A tryptophan closed the sequence of the Lactobacillus toxin MazF, putting a large aromatic ring at the very end of the chain. Beside it lay a largely nonpolar helical surface, and beyond that a pair of strands carrying aromatic rings and a glutamate. This was the site for a 116-residue nanobody. All structures and binding outcomes described here came from computational prediction, and none was measured in an experiment.

Target sequence: MNLGDIFITYLEYEDVPNGKSRPVLYIEQDDEFYYVFKITSKYQNKSKRIRAKYVKITDWQKSGLNKESWIDCNKRYQLRIDKTRLKGIGNLTVTDLNNLKKFMW

Starting nanobody: EVQLVESGGGQVETGGSLRLSCQASGSNFFIIEMAWFRQRPGKEREFVATIIALSGSTTYGSSVKGRFTISRDNAKSTVYLQMNSLKPEDTAVYYCYAGTFSRSSWGQGTQVTVSS

A model of the two together, with the target as the first chain:
């Protein structure tokens, strides 16, 4: 697993007690957790404050996504390695990885 | 793995200024926090200043607040420490620190010496 790999996994919604399987961006891991950002296609429905921490994935087709998508940097998710299944679908292009690095550091 | 290289240390008279730089490099990392620590002669390493990448929030140690300023240039993966109104008590080895989501890294340090 490398920084910028894209997986499908189950994430709970923040404000209700259920969730869905969705794309996530792999960042790193330790012995206990995967650390990921959520990838979302729901940009227009978000407040300006929330969208301020979205990073557009310009090459989403090449990255294995099926629609225009953004990296949601508002929350870092910690996923237990022993309870999480990650299904690989692609990775960020160099262009999109560099755009994320300019935003984050 | 993150590699950190400090520069800008040296000798300066009391009341003078110095600017430290720390450049981060390497692959497969995202830095979420950069900081400066220092180790004065005979003392333990102590916190000087930090900057959070996403928020830009800064925090300073009480002994340097108002005199030192931490800043960043994300495009260059570099953090700076502007040190003004330097005192002999600021004489120390200054260390750059970077935190990722799960790991931390330290630079080798740069010596700052403030003479009377």
């Amino acid at each position: 697993m490398n920084l910028g790999d894209i997986f499908i996994t189950y994430l709970e919604y923040e404000d209700v007690p259920n969730g869905k399987s969705r794309p996530v961006l792999y960042i790193e891991q330790d012995d206990e957790f995967y650390y990921v950002f959520k990838i979302t296609s729901k940009y227009q429905n978000k407040s300006k404050r929330i969208r301020a921490k979205y990073v557009k994935i310009t090459d989403w087709q090449k990255s294995g996504l099926n629609k225009e998508s953004w990296i949601d940097c508002n929350k870092r998710y910690q996923l237990r390695i022993d309870k999480t299944r990650l299904k690989g679908i692609g990775n960020l292009t160099v262009t999109d990885l560099n755009n994320l690095k300019k935003f984050m550091w | 793995e993150v590699q950190l290289v400090e520069s800008g240390g040296g000798q300066v008279e009391t009341g003078g200024s110095l600017r430290l730089s720390c450049q981060a490099s390497g692959s497969n990392f995202f830095i979420i926090e950069m900081a400066w620590f220092r180790q004065r002669p005979g003392k333990e390493r102590e916190f000087v200043a930090t900057i959070i990448a996403l928020s830009g929030s800064t925090t300073y140690g009480s002994s340097v607040k108002g005199r030192f300023t931490i800043s960043r240039d994300n495009a260059k993966s570099t953090v700076y420490l502007q040190m003004n109104s330097l005192k002999p008590e600021d004489t120390a080895v200054y260390y750059c620190y970077a935190g990722t989501f799960s790991r931390s890294s330290w630079g080798q340090g740069t010596q700052v010496t403030v003479s009377s």

Residues were numbered sequentially along each chain, without an antibody numbering scheme. In the starting model, the binder's CDR1 loop set F30 against the target's L3, I27, L97, L100, K101 and M104. The binder's I31, M34, A53 and R72 surrounded the terminal tryptophan, W105, while L54 in CDR2 rested on the target's F103 and M104. CDR3 residues 100 to 103 gathered around the target's E28. In each round, a script made one replacement in the running best, initially the starting nanobody.

Round 1 tested N28Y in CDR1, and the variant was predicted to perform worse than the running best. The binder's N28 had rested against the target's L3. With tyrosine there, the model found no reliable binding arrangement. An aromatic ring can suit a leucine neighbor, so the loop may have depended on the small, polar asparagine for its shape.

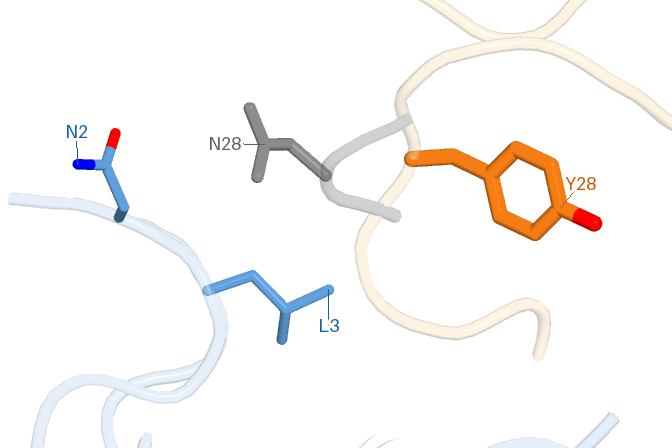
N28Y laid onto the earlier design's pose near the target's N2 and L3, with the old side chain gray, the new one orange and target residues blue. Here and below, any dashes link polar atoms that lie close in one sampled model; the text follows the consensus of the predictions, so the two can differ.

In round 2, the CDR3 variant S102R lost to the running best on predicted affinity. Serine had hydrogen-bonded to the target's E28 through both backbone and side chain, and had lain against Y35. The arginine variant could not be placed with confidence. Although the nearby acidic residues might have welcomed a positive charge, the long side chain probably lacked room.

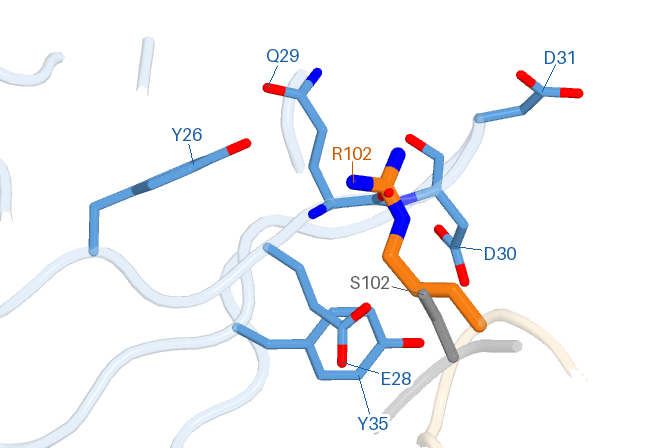
S102R overlaid on the earlier pose, with the target's Y26, E28, Q29, D30, D31 and Y35.

With T100L, in round 3, predicted recognition of the target deteriorated. The binder's T100 had made a hydrogen bond to the target's E28, and no dependable pose emerged after the replacement. Leucine has no hydroxyl to offer a carboxylate, which suggested that this CDR3 position needed a small hydrogen-bond donor.

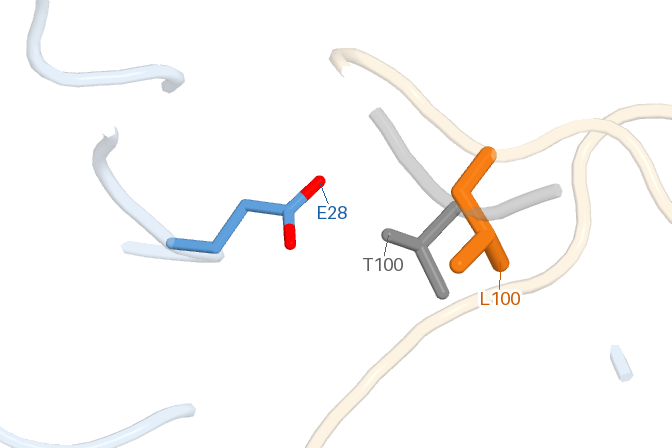
T100L beside the target's E28.

Round 4 brought F101E, which was computed to be unfavorable. The binder's F101 had nestled among the target's I27, E28, Y35, F37, R76 and M104, with its backbone hydrogen-bonded to E28 and R76. The glutamate variant had no well-defined pose. It probably suffered from putting a charge among nonpolar groups and close to E28, despite the positive R76 nearby.

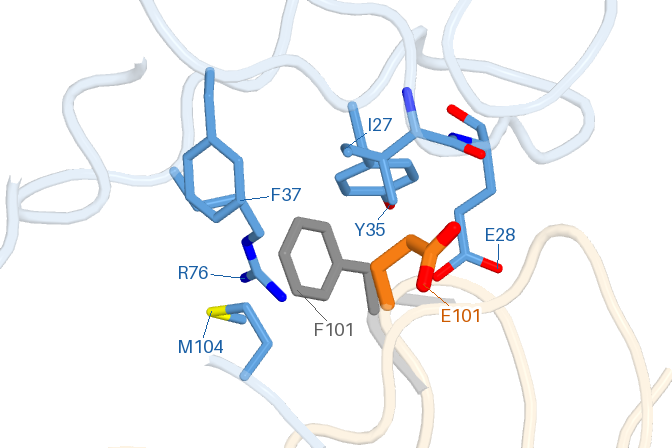
F101E superimposed on the earlier pose, among the target's I27, E28, Y35, F37, R76 and M104.

As a result of S102K in round 5, predicted affinity decreased. Serine's contacts with the target's E28 and Y35 again gave way to an uncertain placement of the binder. Lysine is slimmer than arginine but still long, so the two results together suggested that charge complementarity could not make up for a poor fit.

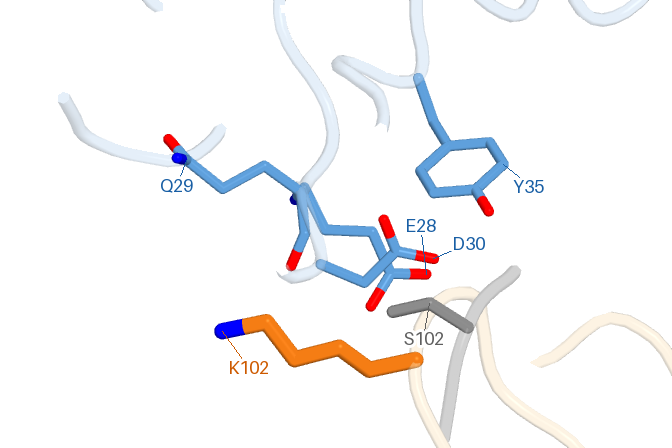
S102K laid onto the earlier pose, near the target's E28, Q29, D30 and Y35.

The I32T variant of round 6 was predicted to perform on par with the running best and was not kept. This CDR1 isoleucine had only grazed the target's R76 and M104, and threonine grazed R76 alone. So marginal a contact apparently left little to gain or lose from added polarity.

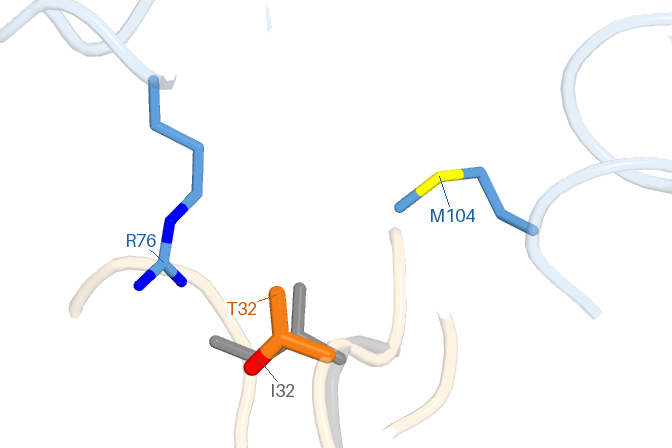
I32T with the target's R76 and M104.

In round 7, F101W lost on modelled affinity. Phenylalanine had fitted against the target's I27, Y35, F37 and their neighbors, whereas tryptophan left the binder without a trustworthy pose. Aromatic character alone was therefore insufficient, and the larger double ring may have exceeded the available space.

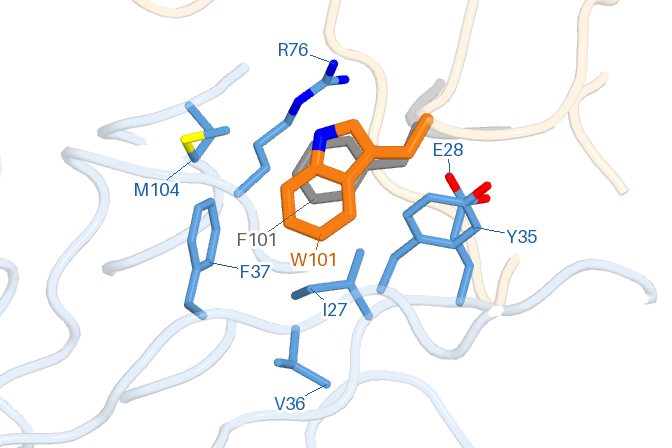
F101W among the target's I27, E28, Y35, V36, F37, R76 and M104.

When A53L was made in CDR2 in round 8, predicted recognition improved, and the variant became the running best. Both alanine and leucine touched the target's W105, but the surroundings changed. The binder's I31, M34 and R72 lost contact with the tryptophan, while framework residue S77 came to lie against it and N74 hydrogen-bonded to its backbone. The larger nonpolar side chain seemed to have moved W105 into a different seat, so the benefit may have come from this rearrangement as much as from leucine's own contact.

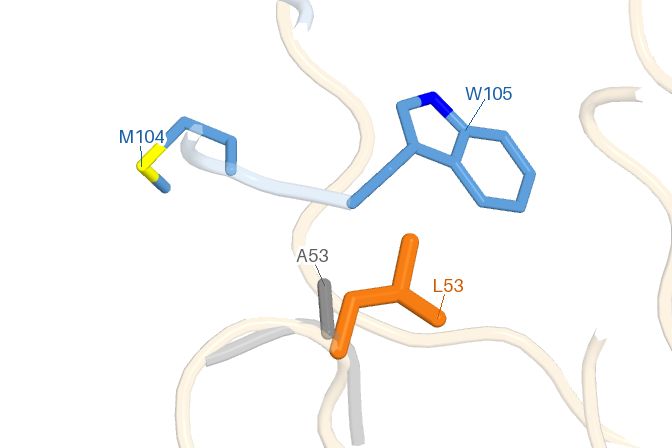
A53L beside the target's M104 and W105.

Round 9 introduced N28I into the A53L design, a replacement predicted to be strongly unfavorable. The binder's N28 had by then only brushed the target's L3 and K101, yet the isoleucine variant could not be positioned reliably. Such faint contacts did not explain the loss. As with tyrosine, a disturbance of CDR1's shape was a plausible cause.

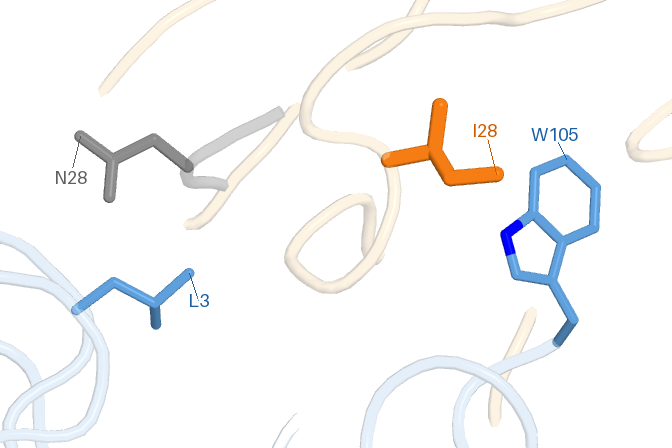
N28I overlaid on the earlier pose, with the target's L3 and W105.

After I32A in round 10, predicted affinity held, and the running best remained in place. Isoleucine had made a glancing contact with the target's R76, and alanine had no consistent partner. Removing most of the side chain at no evident cost supported the view that position 32 was peripheral.

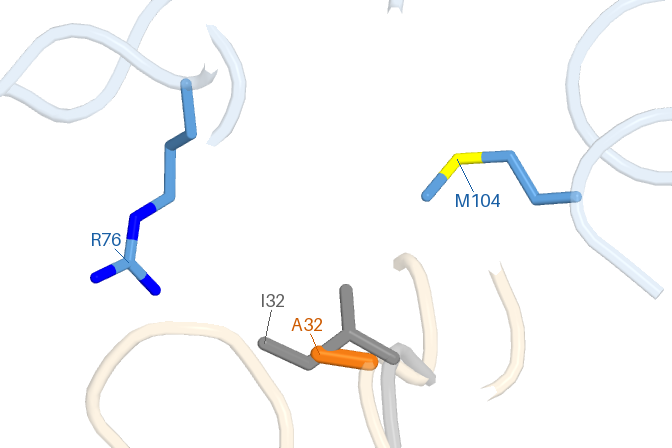
I32A near the target's R76 and M104.

The S102A variant of round 11 was predicted to outperform the running best and was carried forward with A53L. Serine had made backbone and side-chain hydrogen bonds to the target's E28 and had touched D30 and Y35. Alanine gave up the side-chain bond and the D30 contact, kept the backbone bond, and sat against E28 and Y35. The hydroxyl was evidently dispensable. A methyl group may have fitted this close space while avoiding the cost of stripping water from a polar group.

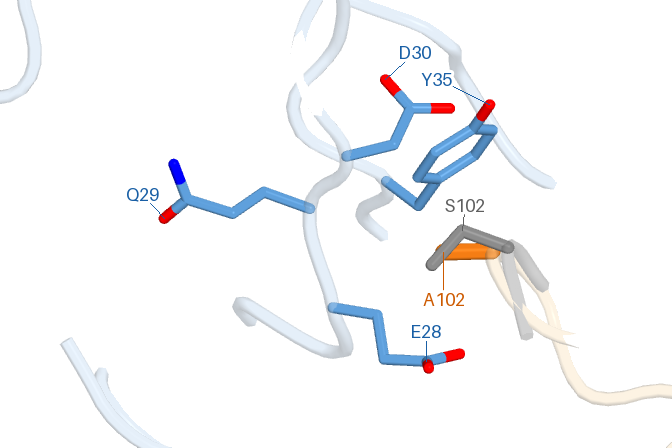
S102A with the target's E28, Q29, D30 and Y35.

Round 12 tried I32T in this new background, where it tied on predicted affinity and was set aside. Isoleucine had been resting on the target's R76, and threonine made no lasting contact. Elsewhere in CDR1, S27 gained a backbone hydrogen bond to the target's K101 and F30 reached L97, but these shifts brought no net advantage.

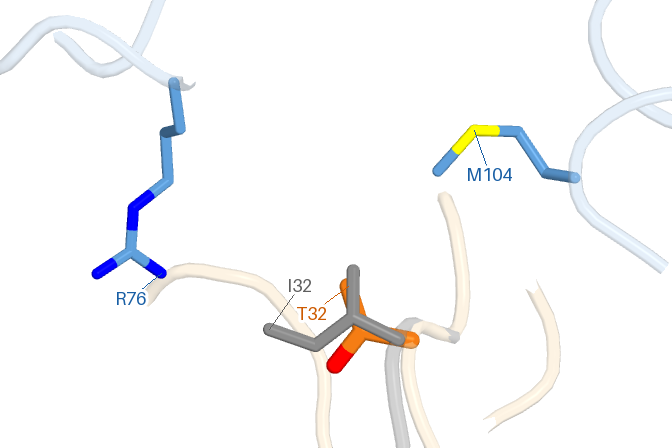
I32T in the A53L and S102A background, near the target's R76 and M104.

With F30I in round 13, modelled recognition improved, and the replacement joined the running best. Isoleucine touched the same target residues as phenylalanine had: L3, I27, L100, K101 and M104. The contacts alone therefore did not account for the gain. A compact, branched side chain may have fitted this mostly aliphatic patch more comfortably than a flat ring.

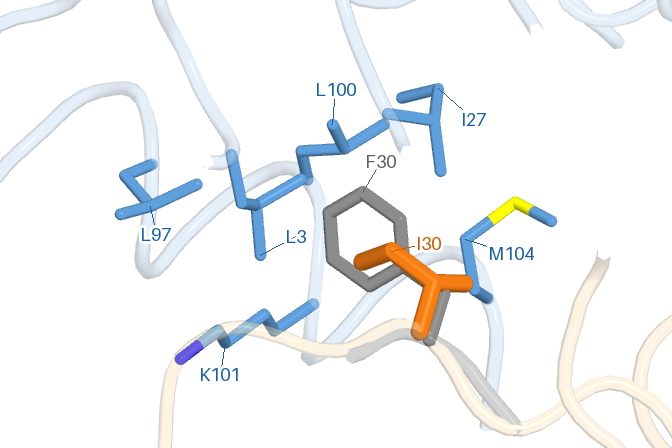
F30I among the target's L3, I27, L97, L100, K101 and M104.

Round 14 made the CDR2 replacement S57T, which had no appreciable predicted effect and was not retained. Neither serine nor threonine met the target consistently, so the added methyl group presumably had nothing to act on.

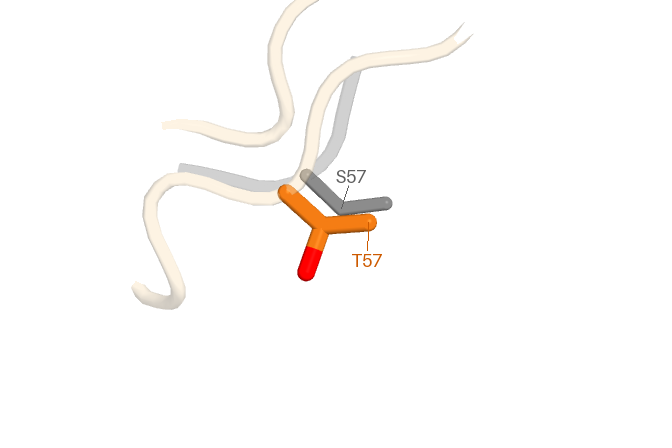
S57T, with no target residue close enough to be drawn.

As a result of A102Y in round 15, predicted affinity fell sharply. Tyrosine preserved the backbone hydrogen bond to the target's E28, but exchanged alanine's snug contacts with E28 and Y35 for one with D30. The ring seemed too large for the space that the methyl group had occupied. Together with arginine and lysine, it pointed to size as the main constraint at position 102.

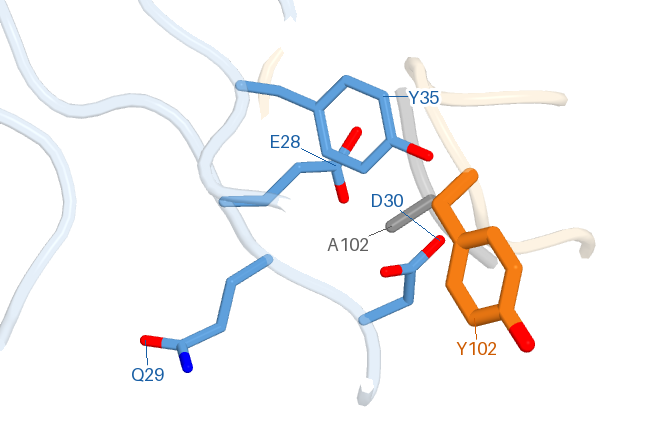
A102Y beside the target's E28, Q29, D30 and Y35.

In round 16, the R103L variant was predicted to perform worse than the running best. This CDR3 arginine, which had formed a salt bridge with the target's E28 in the starting model, was by now hydrogen-bonded to the backbone of Q29. Leucine lost that bond and merely skimmed E28. A long, positively charged donor probably suited this acidic edge better than a hydrocarbon did.

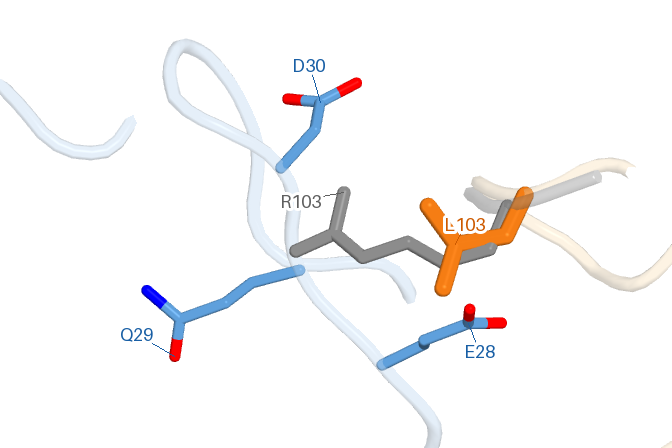
R103L near the target's E28, Q29 and D30.

F101N, in round 17, lost heavily on computed affinity. Phenylalanine had been lodged against the target's I27, Y35, F37 and R76, with a backbone hydrogen bond to E28, and the asparagine variant had no convincing pose. A small amide presumably could not replace the ring's nonpolar surface. Charged, larger and smaller polar substitutes had now all fared worse, implying that both shape and hydrophobicity mattered here.

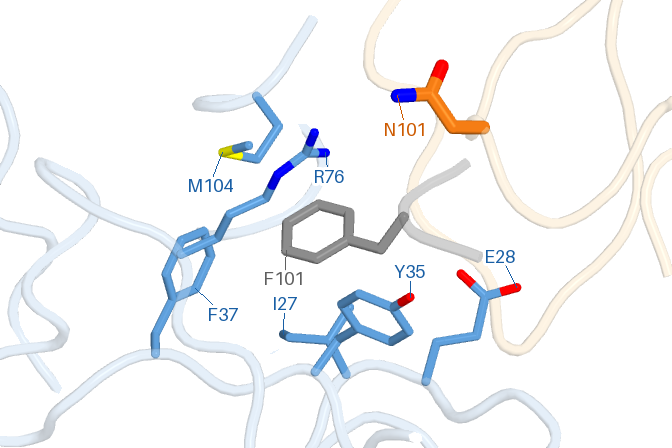
F101N superimposed on the earlier pose, among the target's I27, E28, Y35, F37, R76 and M104.

When L53R was made in round 18, predicted recognition deteriorated severely. Leucine had simply rested on the target's W105. Arginine touched M104 and W105 and hydrogen-bonded to the backbone of K102, F103, M104 and W105, while the binder's L54 lost its contact with the target's K53. The added bonds may have been outweighed by the cost of burying a charge and displacing the neighboring leucine. A richer set of contacts did not guarantee a better design.

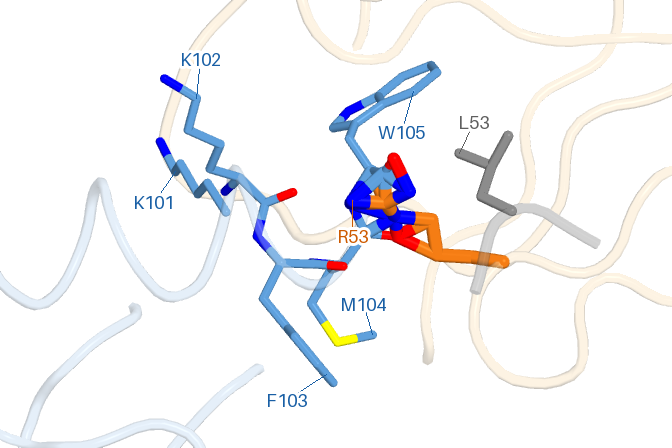
L53R with the target's K101, K102, F103, M104 and W105.

The best design overall thus combined A53L, S102A and F30I. It was predicted to bind far better than the starting nanobody, although confidence in its modelled interface was only moderate.

Final nanobody: EVQLVESGGGQVETGGSLRLSCQASGSNFIIIEMAWFRQRPGKEREFVATIILLSGSTTYGSSVKGRFTISRDNAKSTVYLQMNSLKPEDTAVYYCYAGTFARSSWGQGTQVTVSS

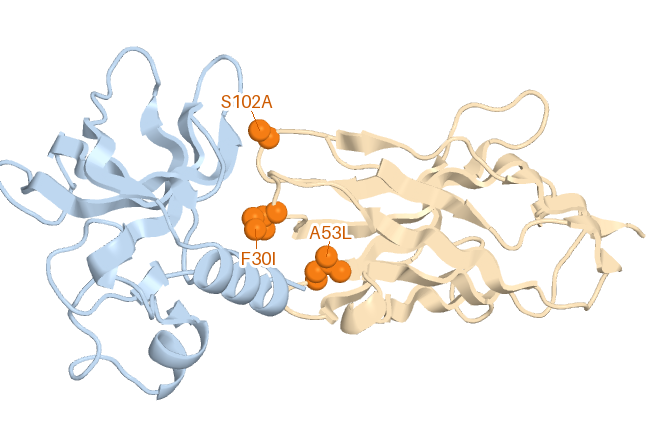
The whole final complex, with the target pale blue, the binder pale orange and the side chains that differ from the start shown as orange spheres.

Taken together, the predictions favored nonpolar side chains of well-matched size at the main contacts. At binder position 30, isoleucine was preferred to phenylalanine against the target's L3, I27, L100, K101 and M104. At position 53, leucine was preferred to alanine or arginine beside the target's W105, which was also held by framework residues A24, N74 and S77, while the binder's L54 covered the target's K53, F103 and M104. At position 101, phenylalanine was favored over every alternative tried against the target's I27, Y35, F37 and R76.

Around the target's E28, the predictions favored a hydrogen-bond donor such as threonine at binder position 100, backbone hydrogen bonds from 101 and 102, a side chain as small as alanine at 102, and arginine at 103 to reach the backbone of Q29. Positions 32 and 57 were indifferent to the replacements tested. The changes to avoid, on this computed evidence, were bulk at 102, charge at 53 or 101, any substantial change to the size of the ring at 101, leucine in place of the donors at 100 and 103, and larger hydrophobic residues in place of the binder's N28.